# Designing a binder for an ester cyclase, one edit at a time

The target is a bacterial ester cyclase, and the binder is a small three-helix protein of 81 residues.

Target sequence: MQDEYLDDTPGARKDLFRRLIELYALGDVDALRPLVAADYVGHTAAGDRDWAEFRQSILNFHQIFEYAPDSFIVEDQFVEGDKVATRMTAHVRSRETGEAMTMIGINLAVIRGGQIREEWNTWEMVGSPAKDGEGAADNASLSVRGASTSG

Starting binder sequence: MVEEARKILKFAKYLLENGARSGLFDLMNEIASFEGLTEEQDKEARKIFNDYMKKEITFKQTMEKLVKVLEEAEKELAAEE

Predicted structure:
Amino acid sequence: MQDEYLDDTPGARKDLFRRLIELYALGDVDALRPLVAADYVGHTAAGDRDWAEFRQSILNFHQIFEYAPDSFIVEDQFVEGDKVATRMTAHVRSRETGEAMTMIGINLAVIRGGQIREEWNTWEMVGSPAKDGEGAADNASLSVRGASTSG
Amino acid sequence: MVEEARKILKFAKYLLENGARSGLFDLMNEIASFEGLTEEQDKEARKIFNDYMKKEITFKQTMEKLVKVLEEAEKELAAEE
Repeated sequence: MQDEYLDDTPGARKDLFRRLIELYALGDVDALRPLVAADYVGHTAAGDRDWAEFRQSILNFHQIFEYAPDSFIVEDQFVEGDKVATRMTAHVRSRETGEAMTMIGINLAVIRGGQIREEWNTWEMVGSPAKDGEGAADNASLSVRGASTSG
Repeated sequence: MVEEARKILKFAKYLLENGARSGLFDLMNEIASFEGLTEEQDKEARKIFNDYMKKEITFKQTMEKLVKVLEEAEKELAAEE
């Protein structure tokens, strides 16, 4: 069978998403382009985006955060049909302050024919160490709190 | 230009009114992509976001401050049209 069938196995879909986040961490939008479908739609809380807007969002976040090649860690990943769900941790540094920060995220991607065609994701900042005595209001309100009956 | 500012402002107000914390990253992307903010407004928005990331201000305080920046930008753009 030809490459198009190899691109559509569950393993190939997982591998494509891992490559996408690797390229995201590098900020290599040119290398990303062929992995993104011409009819790509990214669903965000602010509305849908096309490739040009996705490309710009990568550049925007690279101006806010400094990424390393190993910034993204896949914590869990599974496939159902053409959908890939990925739970991730991202380790980045604020360009403004130099402070190391951790984000957690979940992505659902539609991947077919070696390309991402559609995605949803959400990201949250995990609490960074706050300076003692500063006016941090809610250090412990992260979403993982609801997963523990002992909390 | 003013129409995009109004869309972003409406979204920011929605996040504030609903406490929708996960939307903040999407809002910051919209702000960073928007060409209608002055350099000073962009810098202020980034500082506000940074203060939130450092846990120096709450989500509510962050959104109140971002809405103010966006309201000022919308007003200035509306006056130019």

Every structure and every change in binding described here is a computed prediction, not a laboratory measurement.

## Step 1: positions 26 and 49

The reference is, for now, the starting design. This step makes two edits, p.Asp26Leu on the binder's second helix and p.Phe49Gly on its third. In the reference, binder Asp26 sits against the target's Thr44 and Ala45, and its side chain hydrogen-bonds to the backbone of Ala45. Binder Phe49 rests on the target's Ile64 and Phe65.

With both edits in place, predicted binding is weaker, so the reference stays as it is. Leu26 still lies against Thr44 and Ala45 and adds Ala46, but it cannot make the hydrogen bond. Gly49 has no lasting contact with the target, and the binder settles in a shifted pose. A likely reason is the loss of a polar contact at one site and of a whole aromatic side chain at the other, though the pair cannot show which matters more.

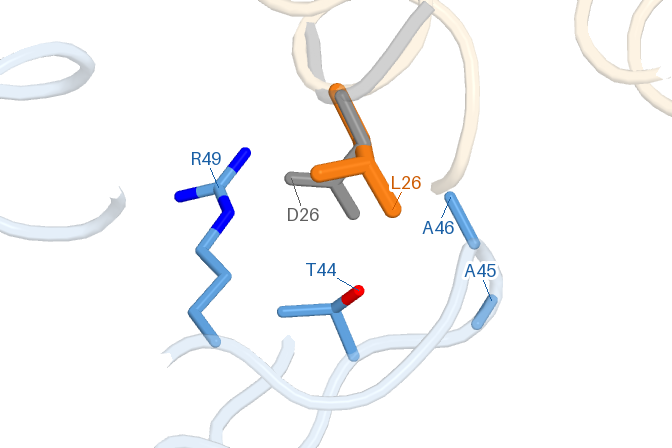
Binder edit p.Asp26Leu beside target residues Thr44, Ala45, Ala46 and Arg49, with the old side chain gray, the new one orange, the target's residues blue, and the old binder laid onto the new pose. Here and below, any dashes link polar atoms that lie close in one sampled model; the discussion ignores those that don't recur across predictions.

## Step 2: position 32

The edit is p.Ala32Met, in the middle of the second helix. The reference's Ala32 is a small side chain that touches only the target's Asn60.

Predicted binding is stronger, and p.Ala32Met is carried forward into the reference. Met32 keeps the contact with Asn60 and also reaches the target's Phe61 and Ile64. The pose shifts somewhat, and binder Arg46 picks up a hydrogen bond to the target's Gln63. The gain probably comes from a longer, nonpolar side chain covering more of a largely nonpolar patch.

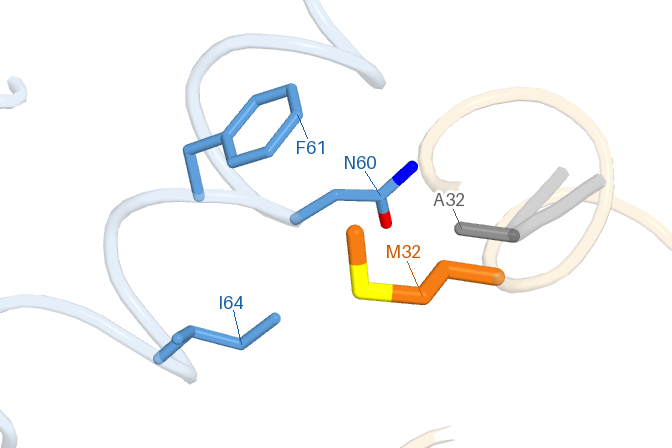
Binder edit p.Ala32Met beside target residues Asn60, Phe61 and Ile64.

## Step 3: positions 11 and 22

Two edits come together: p.Phe11Lys on the first helix and p.Ser22Asn near the start of the second. Phe11 lies against the target's Ala45 and Ala46, while Ser22 only grazes Thr122 and Trp123.

The model expects much weaker binding, and the reference is kept. Lys11 retains Ala46 but loses Ala45, and the neighboring binder Asp26 no longer rests against Ala45 either. Asn22 brushes a wider set of target residues, including Glu124 and Thr149, without settling firmly on any. The backbone of binder Asn29 gains a hydrogen bond to Asn60. Putting a charged side chain where an aromatic ring met two alanines is a plausible cause, but the edit at position 22 could share the blame.

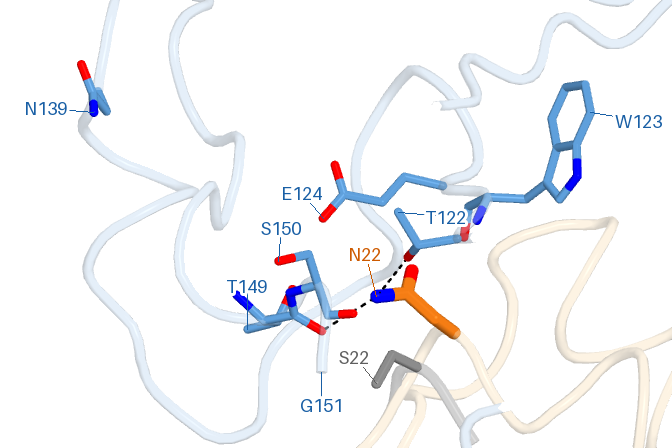
Binder edit p.Ser22Asn beside target residues Thr122, Trp123, Glu124, Asn139, Thr149, Ser150 and Gly151.

## Step 4: positions 22 and 32

The edits are p.Ser22Lys and p.Met32Val, both on the second helix. Ser22 again starts with only passing contact with Thr122 and Trp123, and Met32 covers the target's Asn60, Phe61 and Ile64.

Together they make predicted binding much weaker, and neither is kept. Lys22 now lies along the target's Leu142 and Ser143. Val32 holds on to Asn60 alone. The pose moves, and binder Asn29, through its backbone, and Asn50 gain hydrogen bonds to Asn60 and Ser94 respectively, evidently without making up the difference. The shorter valine giving up Phe61 and Ile64 is a reasonable suspect, although this pair does not isolate it.

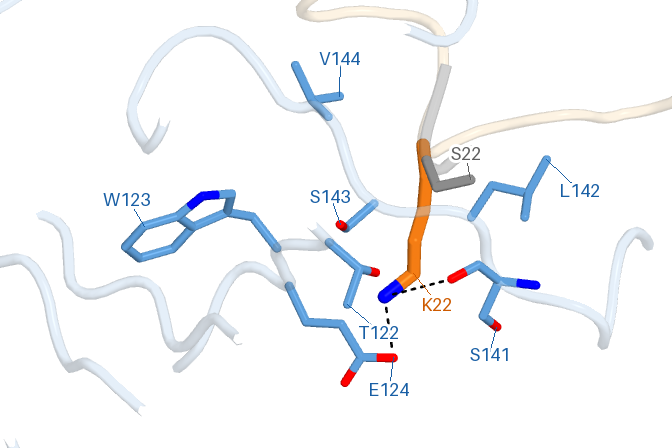
Binder edit p.Ser22Lys beside target residues Thr122, Trp123, Glu124, Ser141, Leu142, Ser143 and Val144.

## Step 5: position 54

The edit is p.Lys54Arg, on the third helix. Lys54 lies against the target's Thr97.

Predicted binding is essentially unchanged, and the reference keeps its lysine. Arg54 still meets Thr97 and adds contact with the target's Glu99. Both side chains carry a positive charge, which may be why the swap matters so little.

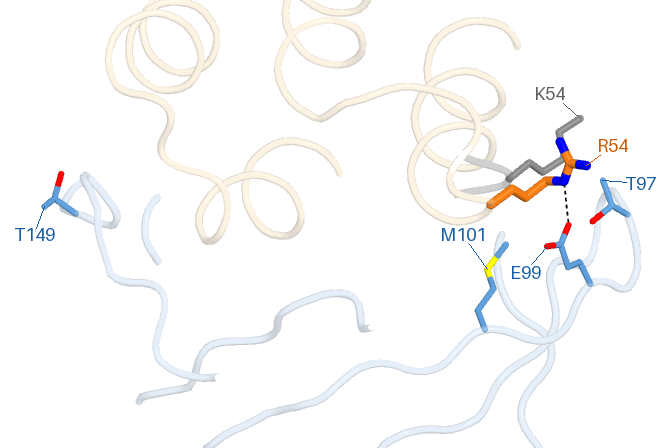
Binder edit p.Lys54Arg beside target residues Thr97, Glu99, Met101 and Thr149.

## Step 6: positions 25 and 53

This step pairs p.Phe25Ile on the second helix with p.Met53Glu on the third. Phe25 packs among the target's Phe61, Phe65 and Met103, and Met53 lies against Phe65, Met101 and Met125.

The computed binding comes out about the same, so the reference does not change. Ile25 keeps Phe61 and picks up Met125. Glu53 keeps Met101 and forms hydrogen bonds to the target's Ser94 and Thr97. The pose shifts, and contacts are traded elsewhere: binder Arg46 leaves Gln63 for a salt bridge with Glu96, and Met32 gives up Phe61 for Gln63. New polar contacts may be offsetting lost nonpolar ones, but the pair leaves each edit's own effect unknown.

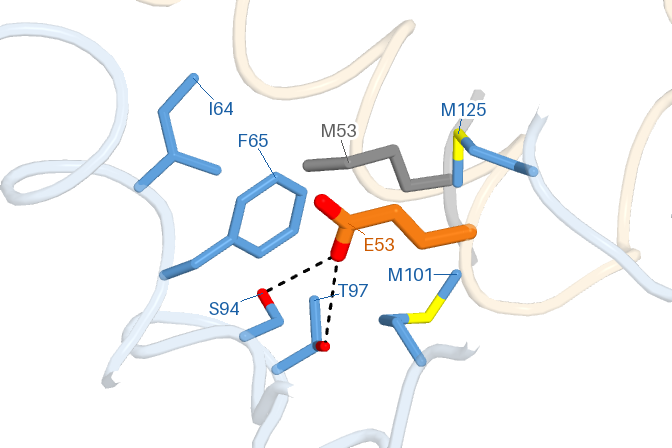
Binder edit p.Met53Glu beside target residues Ile64, Phe65, Ser94, Thr97, Met101 and Met125.

## Step 7: position 11

Position 11 returns with a single edit, p.Phe11Ile. The reference's Phe11 touches the target's Ala45 and Ala46.

Predicted binding is weaker, and phenylalanine stays. Ile11 remains against Ala46 but no longer meets Ala45. The side chain is still nonpolar, so the lost contact with Ala45 is the likelier explanation.

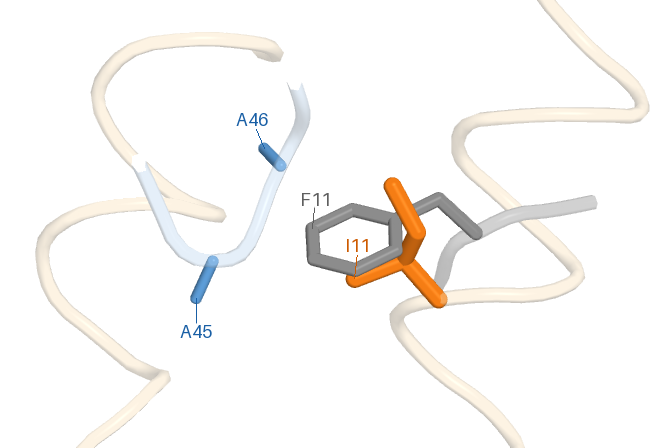
Binder edit p.Phe11Ile beside target residues Ala45 and Ala46.

## Step 8: positions 25 and 55

The edits are p.Phe25Met on the second helix and p.Lys55Glu in the loop after the third. Phe25 contacts the target's Phe61, Phe65 and Met103; Lys55 rests on Gly127.

There is no real change in predicted binding, and the reference stands. Met25 keeps both phenylalanines but drops Met103. Glu55, its charge now reversed, leaves Gly127 for the target's Lys131, and the pose shifts. Opposite charges at Glu55 and Lys131 may help this version hold level, though the two edits are not separated.

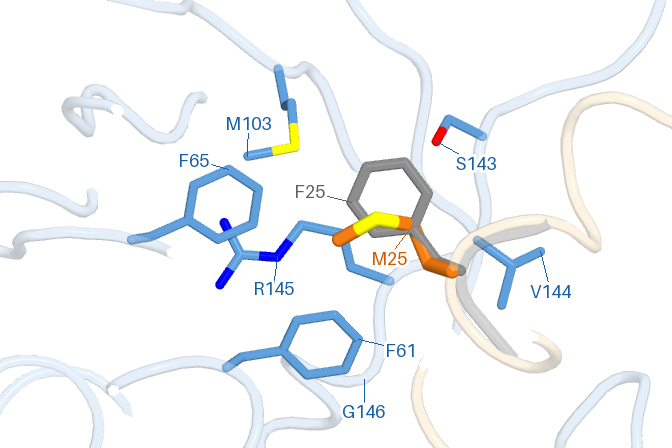
Binder edit p.Phe25Met beside target residues Phe61, Phe65, Met103, Ser143, Val144, Arg145 and Gly146.

## Step 9: position 11

The edit is p.Phe11Leu, again at the first-helix residue that sits on the target's Ala45 and Ala46.

Leucine and phenylalanine are predicted to bind about equally well, and the reference keeps phenylalanine. Leu11 still touches both alanines. Since isoleucine, a side chain of the same size, lost Ala45 and did worse, holding both alanines seems to matter more here than having an aromatic ring.

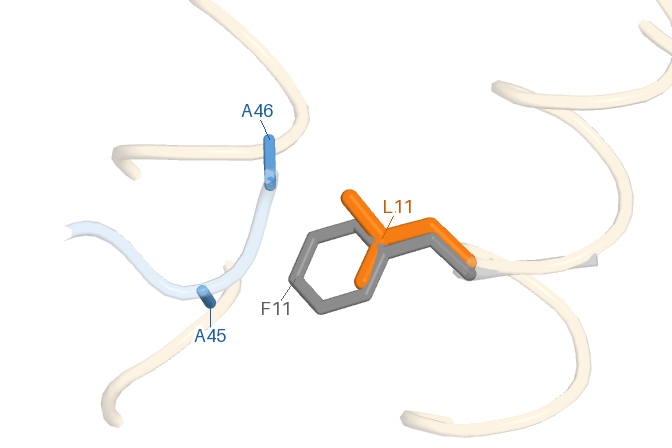
Binder edit p.Phe11Leu beside target residues Ala45 and Ala46.

## Step 10: position 29

The edit is p.Asn29Tyr, on the second helix. Asn29 lies against the target's Ser57 and Phe61 and hydrogen-bonds to Asn60.

Binding is predicted to be far weaker, and asparagine remains in the reference. Tyr29 keeps Ser57 but turns to Arg49 and Glu53, hydrogen-bonding to the backbone of Glu53. Its contacts with Phe61 and Asn60 are gone. The much larger tyrosine probably cannot take asparagine's place in this spot.

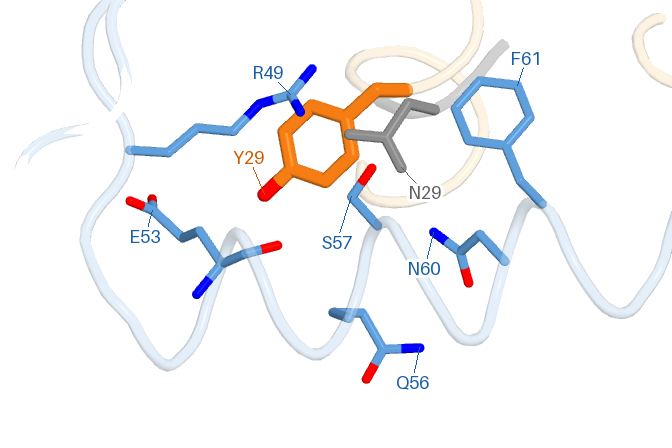
Binder edit p.Asn29Tyr beside target residues Arg49, Glu53, Gln56, Ser57, Asn60 and Phe61.

## Step 11: positions 50 and 55

Two edits arrive together: p.Asn50Ile on the third helix and p.Lys55Gly in the loop that follows. Asn50 packs against the target's Glu96 and hydrogen-bonds to it, and Lys55 rests on Gly127.

Predicted binding is stronger, and both edits join p.Ala32Met in the reference. Ile50 swaps Glu96 for the target's Phe65, while Gly55 makes only light contact with Met125 and Pro129. Nearby, binder Arg46 now packs on Ile64 and Lys54 forms a salt bridge with Glu99, although Phe25 lets go of Phe65. A nonpolar side chain meeting an aromatic one could account for part of the gain, but the edits were not tried apart.

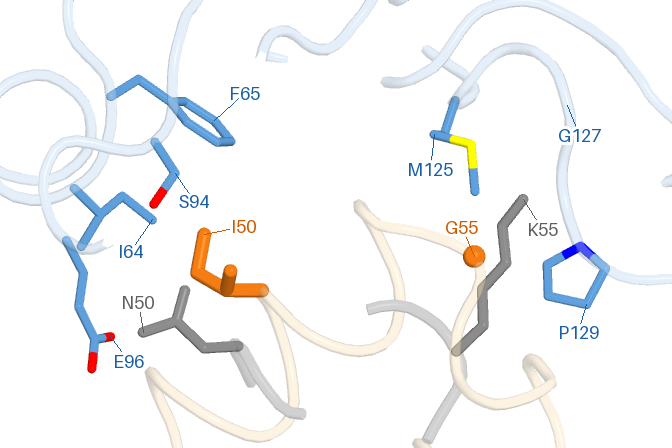
Binder edits p.Asn50Ile and p.Lys55Gly beside target residues Ile64, Phe65, Ser94, Glu96, Met125, Gly127 and Pro129.

## Step 12: position 22

The edit is p.Ser22Val, on the second helix. In the updated reference, Ser22 has only glancing contact with the target's Thr122, Trp123, Leu142 and Ser148.

The prediction hardly moves, and serine stays. Val22 skims Thr122 alone, while binder Tyr52 gains a hydrogen bond to Glu124. With so little contact before or after, a small effect is unsurprising.

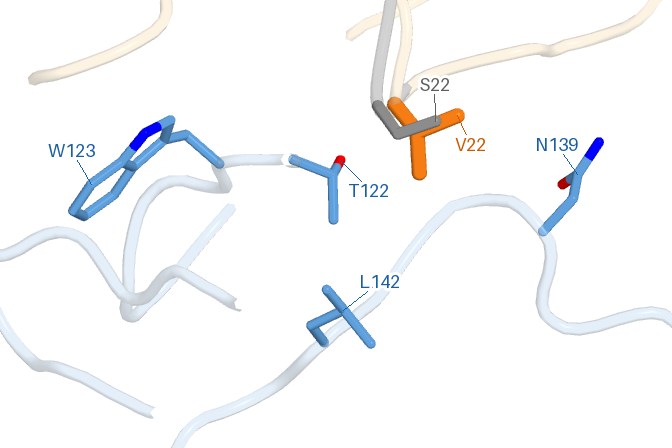
Binder edit p.Ser22Val beside target residues Thr122, Trp123, Asn139 and Leu142.

## Step 13: position 25

Here p.Phe25Leu is tried alone. Phe25 now packs on the target's Phe61, Met103 and Thr149.

Predicted binding is about the same, and the reference is unaltered. Leu25 keeps Phe61 and exchanges the other two contacts for Trp123. Both side chains are nonpolar, which may be enough at this site.

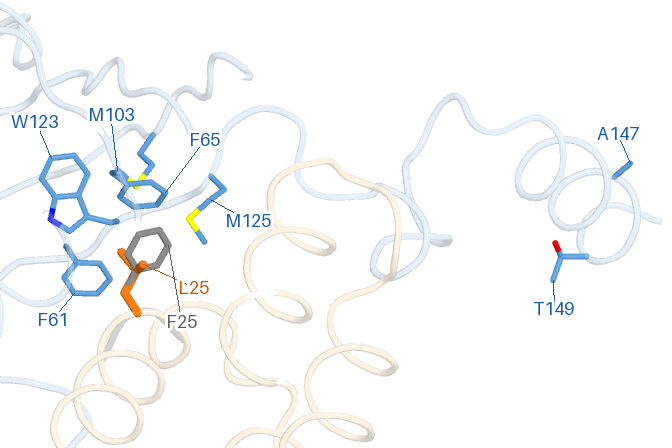
Binder edit p.Phe25Leu beside target residues Phe61, Phe65, Met103, Trp123, Met125, Ala147 and Thr149.

## Step 14: position 18

The edit is p.Asn18His, on the first helix, where Asn18 has no lasting contact with the target.

No meaningful change in binding is predicted, and the reference stays put. His18 makes no lasting contact either, which fits the result.

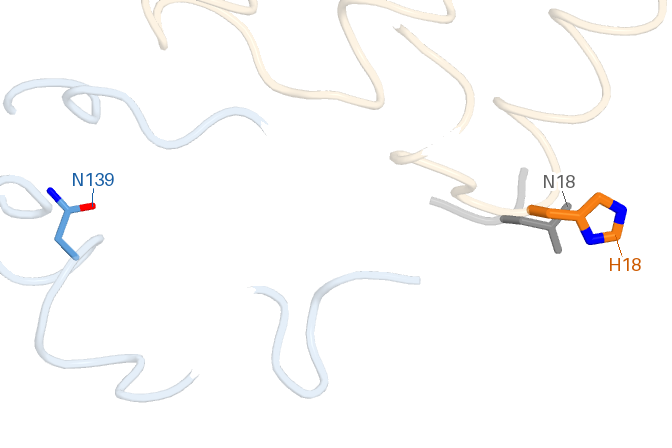
Binder edit p.Asn18His beside target residue Asn139.

## Step 15: positions 30 and 55

The edits are p.Glu30Phe on the second helix and p.Gly55Met in the loop. Glu30 sits against the target's Ala46 and forms a salt bridge with Arg49; Gly55 lightly touches Met125 and Pro129.

Predicted binding is weaker with the pair, and neither is retained. Phe30 still meets Ala46 but cannot form the salt bridge. Met55 packs on Gly127, the pose shifts, and binder Ile50 loses Phe65. Losing the charge pairing with Arg49 may contribute, though Met55 cannot be ruled out.

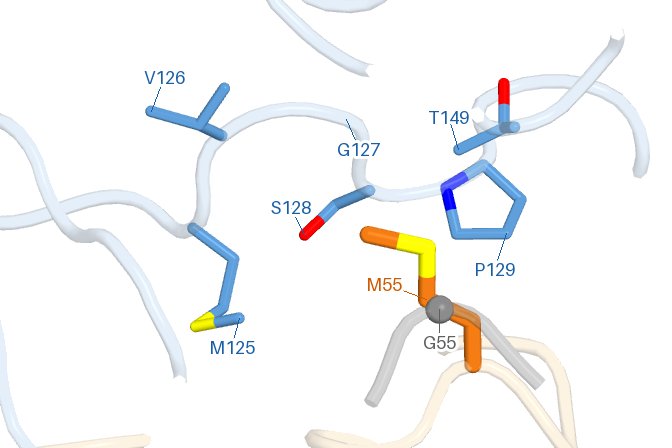
Binder edit p.Gly55Met beside target residues Met125, Val126, Gly127, Ser128, Pro129 and Thr149.

## Step 16: positions 32 and 49

The edits are p.Met32Ile on the second helix and p.Phe49Leu on the third. Met32 covers the target's Asn60, Phe61 and Ile64, and Phe49 packs on Phe61, Ile64 and Phe65.

Much weaker binding is predicted, and the reference is kept. Ile32 loses Phe61, and Leu49 has no lasting contact at all. Binder Arg46, Ile50 and Met53 also each lose a nonpolar contact, while Phe25 regains Phe65. The smaller side chains probably leave the target's nonpolar patch less well covered, with the share of each edit unresolved.

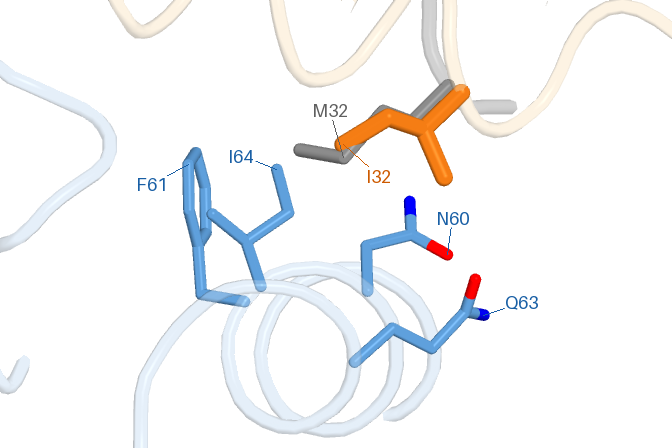
Binder edit p.Met32Ile beside target residues Asn60, Phe61, Gln63 and Ile64.

## The final design

The best design carries p.Ala32Met, p.Asn50Ile and p.Lys55Gly. Its predicted binding is far stronger than that of the starting design.

Final binder sequence: MVEEARKILKFAKYLLENGARSGLFDLMNEIMSFEGLTEEQDKEARKIFIDYMKGEITFKQTMEKLVKVLEEAEKELAAEE

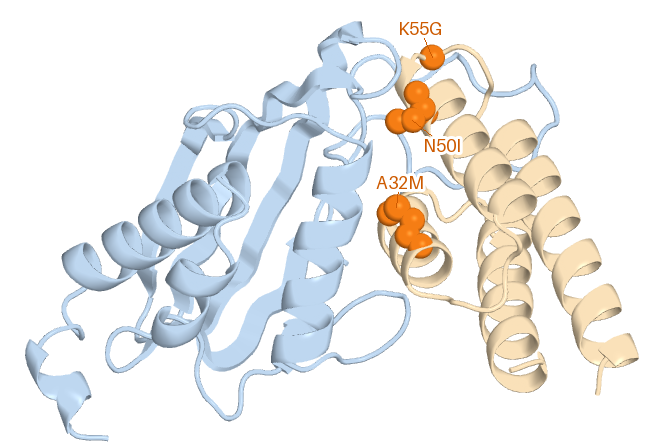
The whole final complex, with the target pale blue, the binder pale orange, and the side chains that differ from the start shown as orange spheres.

## What this target wants from a binder

The predictions favor a nonpolar core facing the target's Phe61, Ile64 and Phe65. At binder position 32, long, flexible methionine is the best choice tried: alanine does worse, and valine and isoleucine appear only in much weaker pairs. Position 49 seems to want phenylalanine, since glycine and leucine both lose their contacts, though each was tested alongside another edit. Isoleucine at position 50 looks favorable, with the caveat that it arrived together with Gly55.

Position 11 needs a nonpolar side chain that reaches both Ala45 and Ala46. Phenylalanine and leucine do; isoleucine does not, and lysine belongs to a much weaker pair. Position 25 is more forgiving: leucine matches phenylalanine, and isoleucine and methionine appear in pairs that hold level.

Around this core, a few polar contacts look worth keeping. Asparagine at position 29 suits Ser57, Asn60 and Phe61, and bulky tyrosine is best avoided there. Asp26, which bonds to the backbone of Ala45, and Glu30, which pairs with Arg49, are both sensible to retain, although their replacements were tested only in pairs. A positive charge at position 54 suits the target's Glu99, and lysine and arginine perform alike.

Positions 18 and 22 offer little to gain from the edits tried, and asparagine or lysine at 22 occurs only in much weaker pairs. In the loop, glycine at 55 belongs to the best design, while methionine there comes with a weaker one. One loose end remains: the final model places binder Glu56 close to the target's Glu99, two like charges that no step tested.